Student: The target is dihydrodipicolinate reductase from Paracoccaceae: MKKLFLVACISASIASFGTAQADETETIKQAISGKTIVSGTAEIKLSKNGRMTGKAGSTTYKGAWTVRDGKFCRTITEPKKWAGTECQPTKLGGGIISLTGRNGPADWAIK

The starting nanobody, numbered sequentially along its chain, is: DVQLVESGGGLVQPGGSLRLSCAASESISNIKMMAWYRQGPGEQRELVAVIIDQSETAYADSVKGRFTISRDNAKNMVYLLMSNLRPEDTAVYYCNRGRNAPWGQGTQVTVSS

Predicted complex (target, then binder):
């Protein structure tokens, strides 16, 4: 009786997500470091030293920011009732950074 | 929430011009960023033009040099002046403040010979 041969699948090429993600992280940092970003009535000033100050309507807040793994991360330190860290998926293009929060994406213009 | 109503769309031949208007239900004076978006047939809504503060602007590459965004805070209006229109500009056009307001109905622009 005939013996059945199993054809072994050839391993796929390794995708380098880590390298692409590092390039995106540095590209995003370079685009927004030292800049002010605005969306609707909100603005955030992003100092080169990682400090952040912002306005949302009449409320002023401050803290720190960074870009890590292709995400925009902010830590609010004042006011304390909003204290915490959130990292948002990020898409950069055309002088705009799109940040995806709990309520969906928002477009921030880089000025 | 601010309500936004778009108008000024229509049928136009290639090379033609249109001015779109966006009327806001409340003062836009404190809005730092207003924008126009468009959605073509079977496509996702894409950003077209942005105005920051009173006069700083940015445009998608596909419309640079052909489209001009402007605002009139006294009238609570945002405008998109479109010139040298092309068939690929065919879409429903919407205004928003960075996706932070409810979407209006939009205004249809059709560029066809």

All structures here are computer models, and the binding outcomes are predictions drawn from them rather than measurements.

In the first trial, does K32S in the binder's CDR1 strengthen its hold on the target?

Tutor: No, predicted binding gets weaker. The binder's K32 lies against the target's V38 and E43 and forms a salt bridge with E43. Serine keeps only the backbone hydrogen bond to the target's G40, so the lysine's reach and charge probably both matter. The starting design remains the current lead.

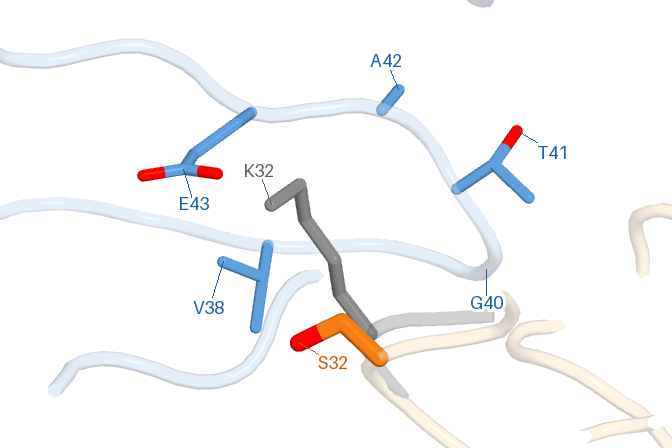
K32S near the target's V38, G40 and E43, with the old side chain gray, the new one orange and target residues blue. The close-ups each come from a single predicted structure, whose polar contacts are dashed; the description keeps to bonds found in a majority of the models.

Student: Does N100Q, in CDR3, improve recognition of the target?

Tutor: Yes, modeled recognition improves. Both amides hydrogen-bond to the target's S39, but glutamine, one carbon longer, also touches its A106. The binder's M33 gains contact with the target's A109 too. The extra reach seems to improve the fit, and N100Q enters the current lead.

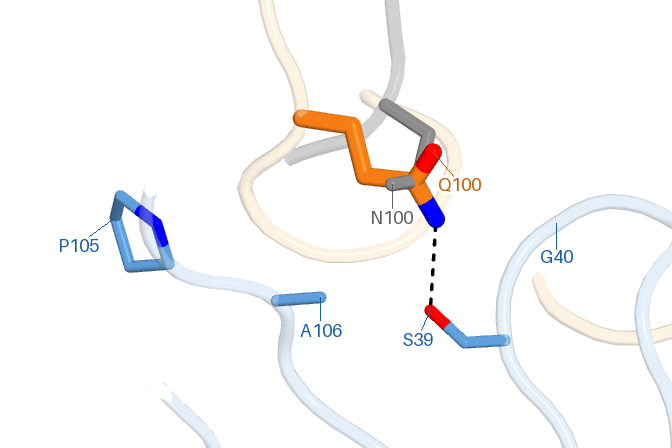
N100Q beside the target's S39 and A106.

Student: Up, down or flat: how do I31Y, D53E, R97K and G98I together affect binding?

Tutor: Far down, in the prediction. The binder's E53 keeps a salt bridge to the target's K111 but sits near the like-charged E43. Y31 trades the target's G40 for T41, while K97 keeps its backbone bond to G40. I98 presses on the target's S39, which loses its hydrogen bond to the binder's Q100. Crowding and repulsion are plausible, but no replacement can be singled out.

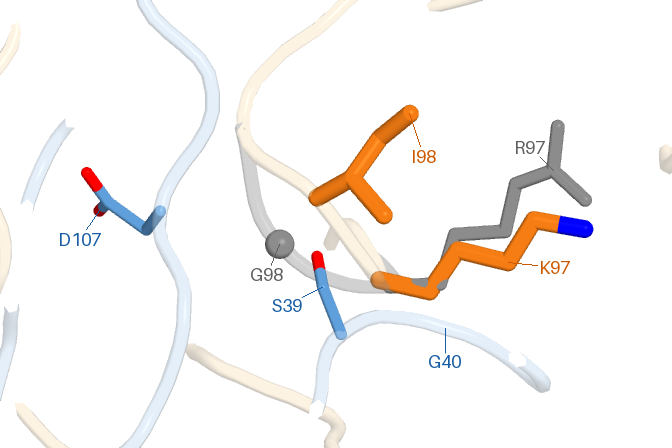
G98I and R97K with the target's S39, G40 and D107.

Student: Gain, loss or no change from G98S alone?

Tutor: A large predicted loss. Serine keeps this CDR3 position's backbone bond to the target's D107, but the binder's R97 and Q100 lose their hydrogen bonds to the target's G40 and S39. A new salt bridge from the binder's E56 to the target's K111 does not compensate. The loop may need glycine's tiny size or backbone freedom.

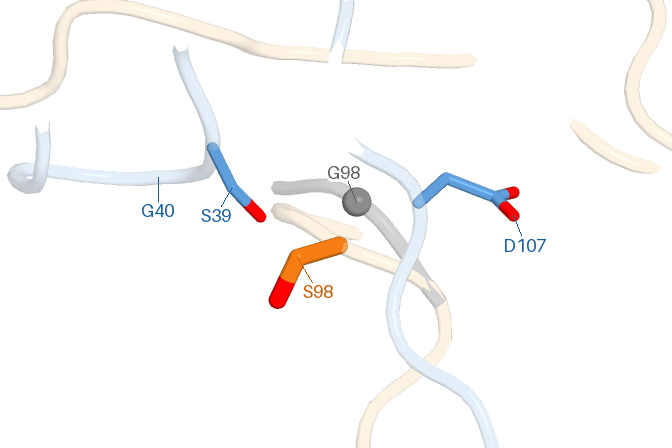
G98S among the target's S39, G40 and D107.

Student: Does pairing I52Y in CDR2 with G98S make the binder stickier?

Tutor: No, it is predicted to be far less sticky. In the current lead, I52 rests against the target's A109 and K111. The variant has no reliable modeled placement, so its contacts cannot be read. Since G98S is already damaging alone, this says little about tyrosine.

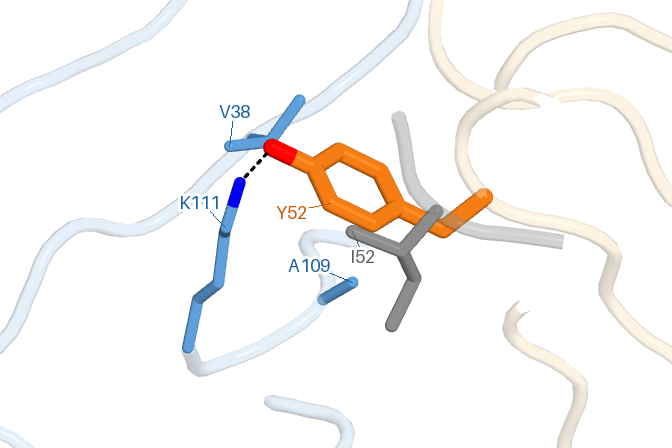
I52Y with the target's V38, A109 and K111.

Student: Could I31G, K32I, G98N and Q100N give a tighter hold?

Tutor: No, the expected hold is much looser, and again the binder's position is uncertain. The set removes the side chain touching the target's G40, the charge that pairs with its E43, the CDR3 glycine and the longer amide. Any of these could contribute.

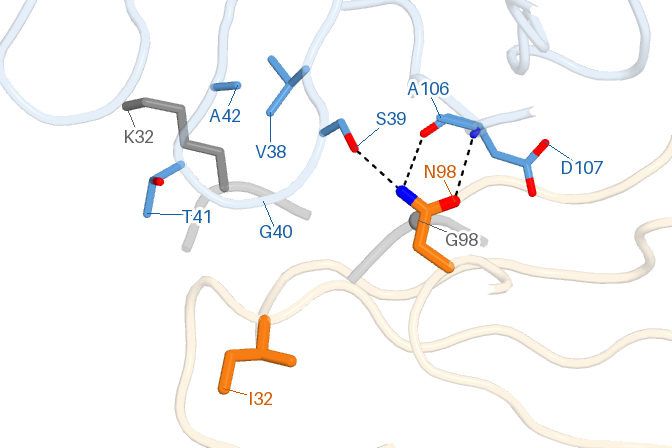
G98N and K32I near the target's V38, S39, G40 and D107.

Student: Do I31V and D53S strengthen binding?

Tutor: No, computed binding stays roughly where it was. Valine touches the target's G40 just as isoleucine does. In CDR2, serine replaces the salt bridge to the target's K111 with a hydrogen bond, suggesting that this charge pair is dispensable. The current lead still carries only N100Q.

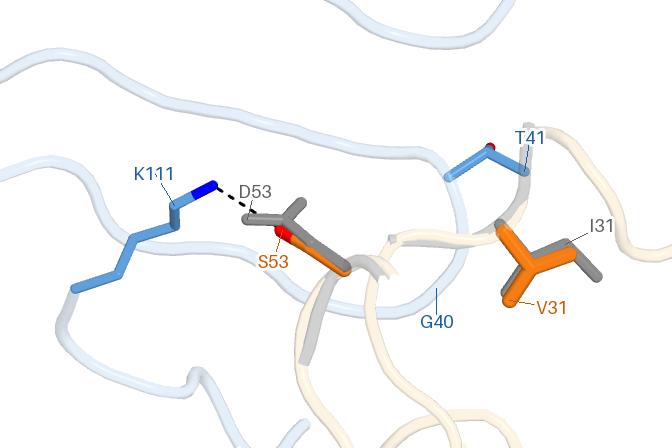
I31V and D53S with the target's G40, T41 and K111.

Student: Does R99S, in CDR3, improve recognition?

Tutor: No, predicted recognition worsens. Serine still touches the target's D107 but cannot form arginine's salt bridge with it, and the binder's I52 loses contact with the target's K111. The missing charge pair is a likely contributor.

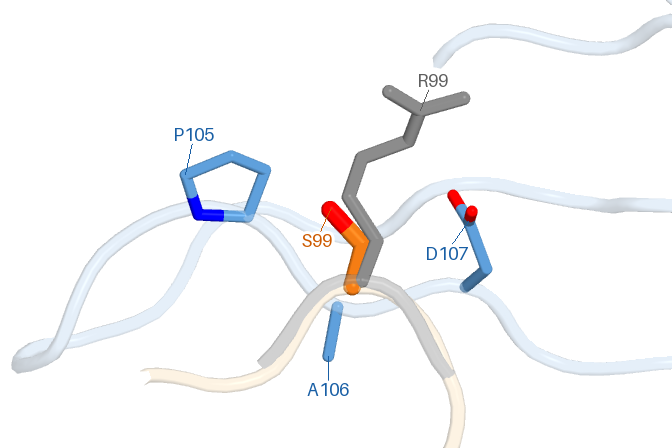
R99S by the target's P105, A106 and D107, with the old binder laid onto the new pose.

Student: Is binding up, down or flat with K32H?

Tutor: Down, as modeled. Histidine touches the target's V38 and T41 and keeps the backbone bond to G40, but the salt bridge to E43 disappears. Being shorter and mostly uncharged, it appears to share serine's shortcoming here.

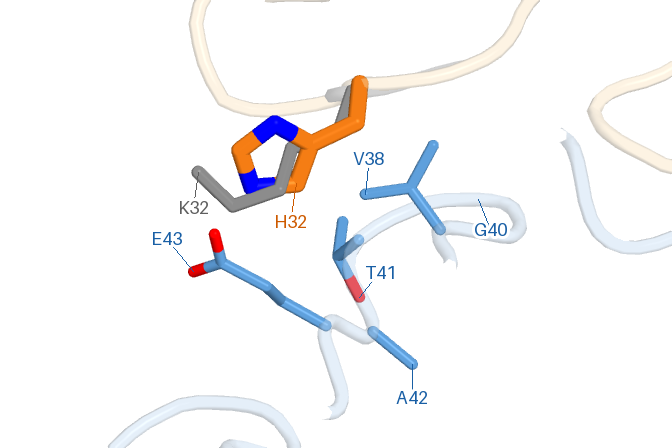
K32H near the target's V38, T41 and E43.

Student: Do V50L and R99K bring a gain, a loss or no change?

Tutor: A predicted loss. In CDR2, leucine reaches the target's I96 and A109, where valine has no consistent contact, and lysine preserves the salt bridge to the target's D107. The contacts do not explain the result, and either replacement could be responsible.

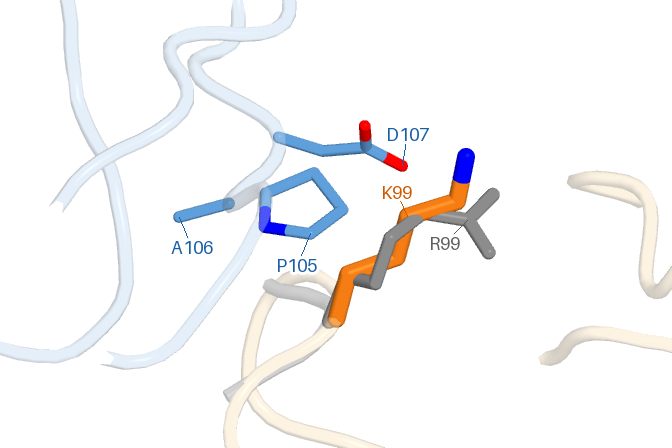
R99K beside the target's P105, A106 and D107.

Student: Do I31L, E56S, Y59F and R97S make the binder stickier?

Tutor: Yes, stickier by prediction. The binder's S97 keeps the backbone bond to the target's G40 and adds a side-chain hydrogen bond to that residue's backbone. L31 still touches G40, while S56 and F59 in CDR2 make no lasting contact. The binder's Q100 settles against the target's S39 and G40, though its M33 loses contacts with both.

A small hydroxyl may suit this stretch of backbone better than a bulky arginine, but the credit belongs to the set. All four replacements join the current lead.

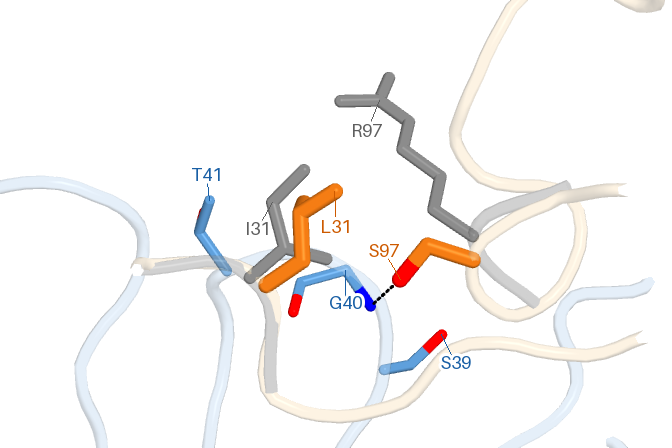
R97S and I31L with the target's S39, G40 and T41.

Student: Could N30I, M33F, V50T and Q100R tighten the hold?

Tutor: No, the modeled hold is looser. In CDR1, I30 meets the target's T41, and F33 adds contacts with S39, G40 and D107. T50 loses valine's faint contact with the target's I96 and A109. R100 still bonds to the target's S39 but leaves G40, and the binder's S97 loses its side-chain bond there. The larger residues may disturb that arrangement, though none is isolated.

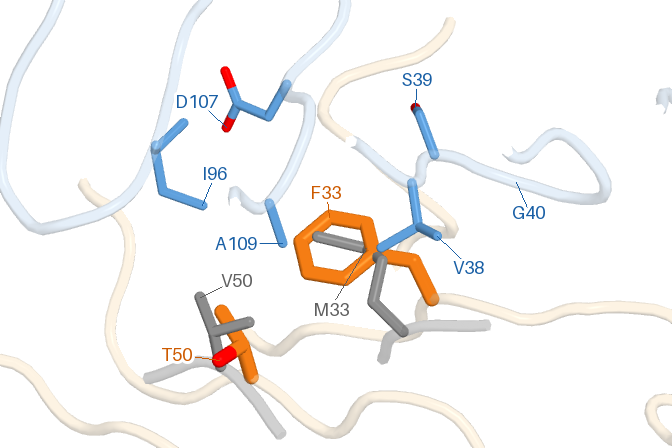
M33F and V50T near the target's V38, S39, I96, D107 and A109.

Student: Do N30G, K32I, S97R and G98S strengthen the hold?

Tutor: No, predicted binding gets much weaker. G30 only grazes the target's T41, I32 cannot pair with its E43, and R97 gives up serine's extra bond to its G40. The binder's S98 now sits against the target's S39, while Q100 loses its hydrogen bond there, as it does with G98S alone. The glycine replacement is therefore a strong suspect.

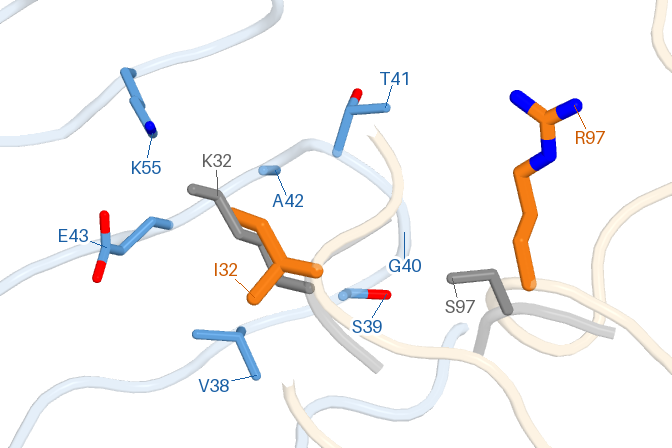
K32I and S97R with the target's V38, G40, T41 and E43.

Student: Do N30G, L31I, K32L and F59Y improve recognition?

Tutor: No, computed recognition worsens. The binder's G30, I31 and Y59 change little in their own contacts. L32 touches the target's V38 and E43 but makes no salt bridge, and the binder's S97 loses its side-chain bond to the target's G40. This fits the idea that nonpolar contact cannot stand in for lysine's charge, though the other replacements may contribute.

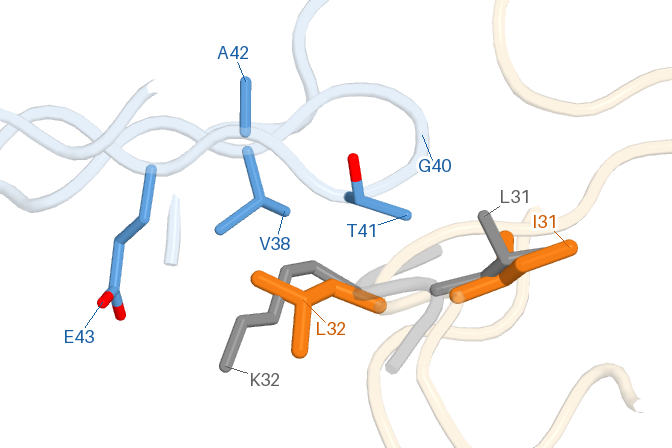
K32L and L31I beside the target's V38, G40 and E43.

Student: Up, down or flat for D53S with A58G, both in CDR2?

Tutor: Up, in the prediction. Serine gives up the salt bridge to the target's K111, and glycine, like alanine, just brushes its G94. The new contacts arise elsewhere: the binder's M33, L47 and I52 meet the target's S39, G94 and V38, respectively. Smaller side chains may let this face settle closer. D53S with I31V is flat on an earlier lead, but that does not isolate A58G here. Both join the current lead.

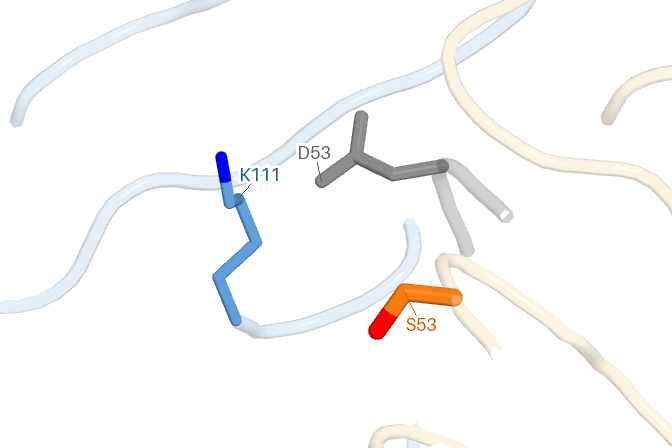
D53S near the target's K111.

Student: Gain, loss or no change from L31G and S97T?

Tutor: A large predicted loss, with no trustworthy placement of the binder. In the current lead, both positions meet the target's G40. Glycine removes leucine's side chain, and threonine adds a methyl group beside the bonding hydroxyl. Either could upset the fit.

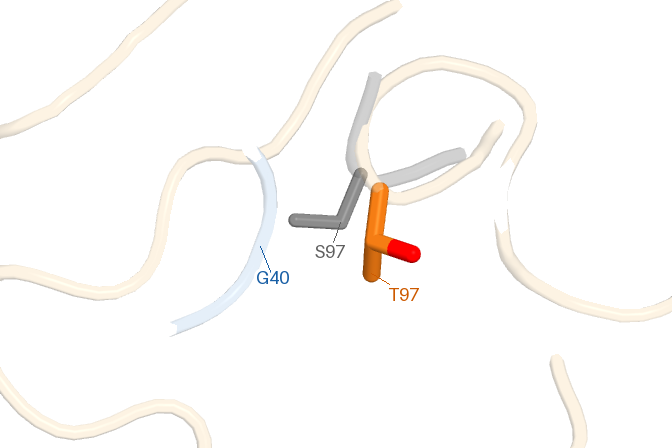
S97T beside the target's G40.

Student: Do M33N and R99Y make the binder stickier?

Tutor: No, it is expected to be far less sticky. N33 bonds to the backbone of the target's G40 and still touches A109, but loses methionine's contacts with V38 and S39. Y99 lies against the target's P105 and D107 without a salt bridge, and the binder's S97 loses its backbone bond to G40. Lost nonpolar contact and lost charge could both matter.

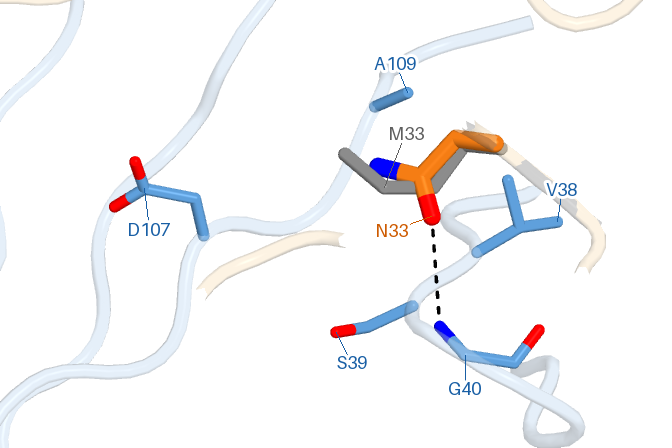
M33N among the target's V38, S39, G40, D107 and A109.

Student: Which design is best overall?

Tutor: The one carrying I31L, D53S, E56S, A58G, Y59F, R97S and N100Q. Its predicted binding is far better than the starting design's, and its interface is modeled with confidence. Its sequence is: DVQLVESGGGLVQPGGSLRLSCAASESISNLKMMAWYRQGPGEQRELVAVIISQSSTGFADSVKGRFTISRDNAKNMVYLLMSNLRPEDTAVYYCNSGRQAPWGQGTQVTVSS

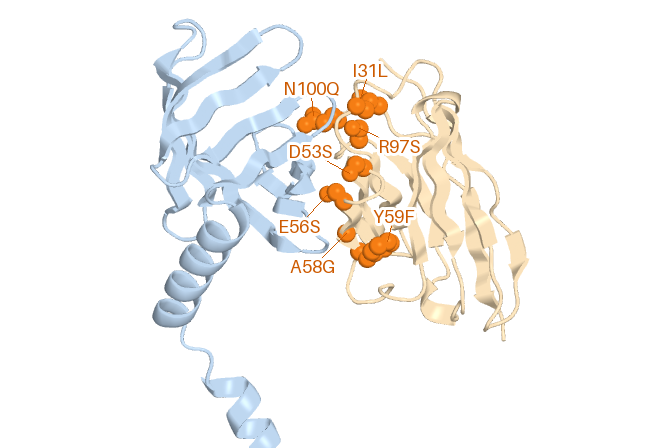
The final complex, with the target pale blue, the binder pale orange and side chains that differ from the start as orange spheres.

Student: What does this target want from a binder?

Tutor: The predictions favor backbone pairing supported by well-placed charges. The binder's K32 and S97 bond to the backbone of the target's G40, G98 to that of D107, and F59 to that of G94. Lysine at binder position 32 pairs with the target's E43, and arginine at 99 with its D107, which the framework's Y37 also hydrogen-bonds.

Around the target's S39 and G40, the favored binder residues are glycine at 98, glutamine at 100 and, less certainly, serine at 97 and an aliphatic side chain at 31. The binder's M33, L47, V50 and I52 supply nonpolar cover for the target's V38, I96 and A109, while a salt bridge to its K111 appears optional.

The models argue against putting a side chain at binder position 98, removing the positive charge at 32 or 99, or assuming that extra contacts mean a better fit.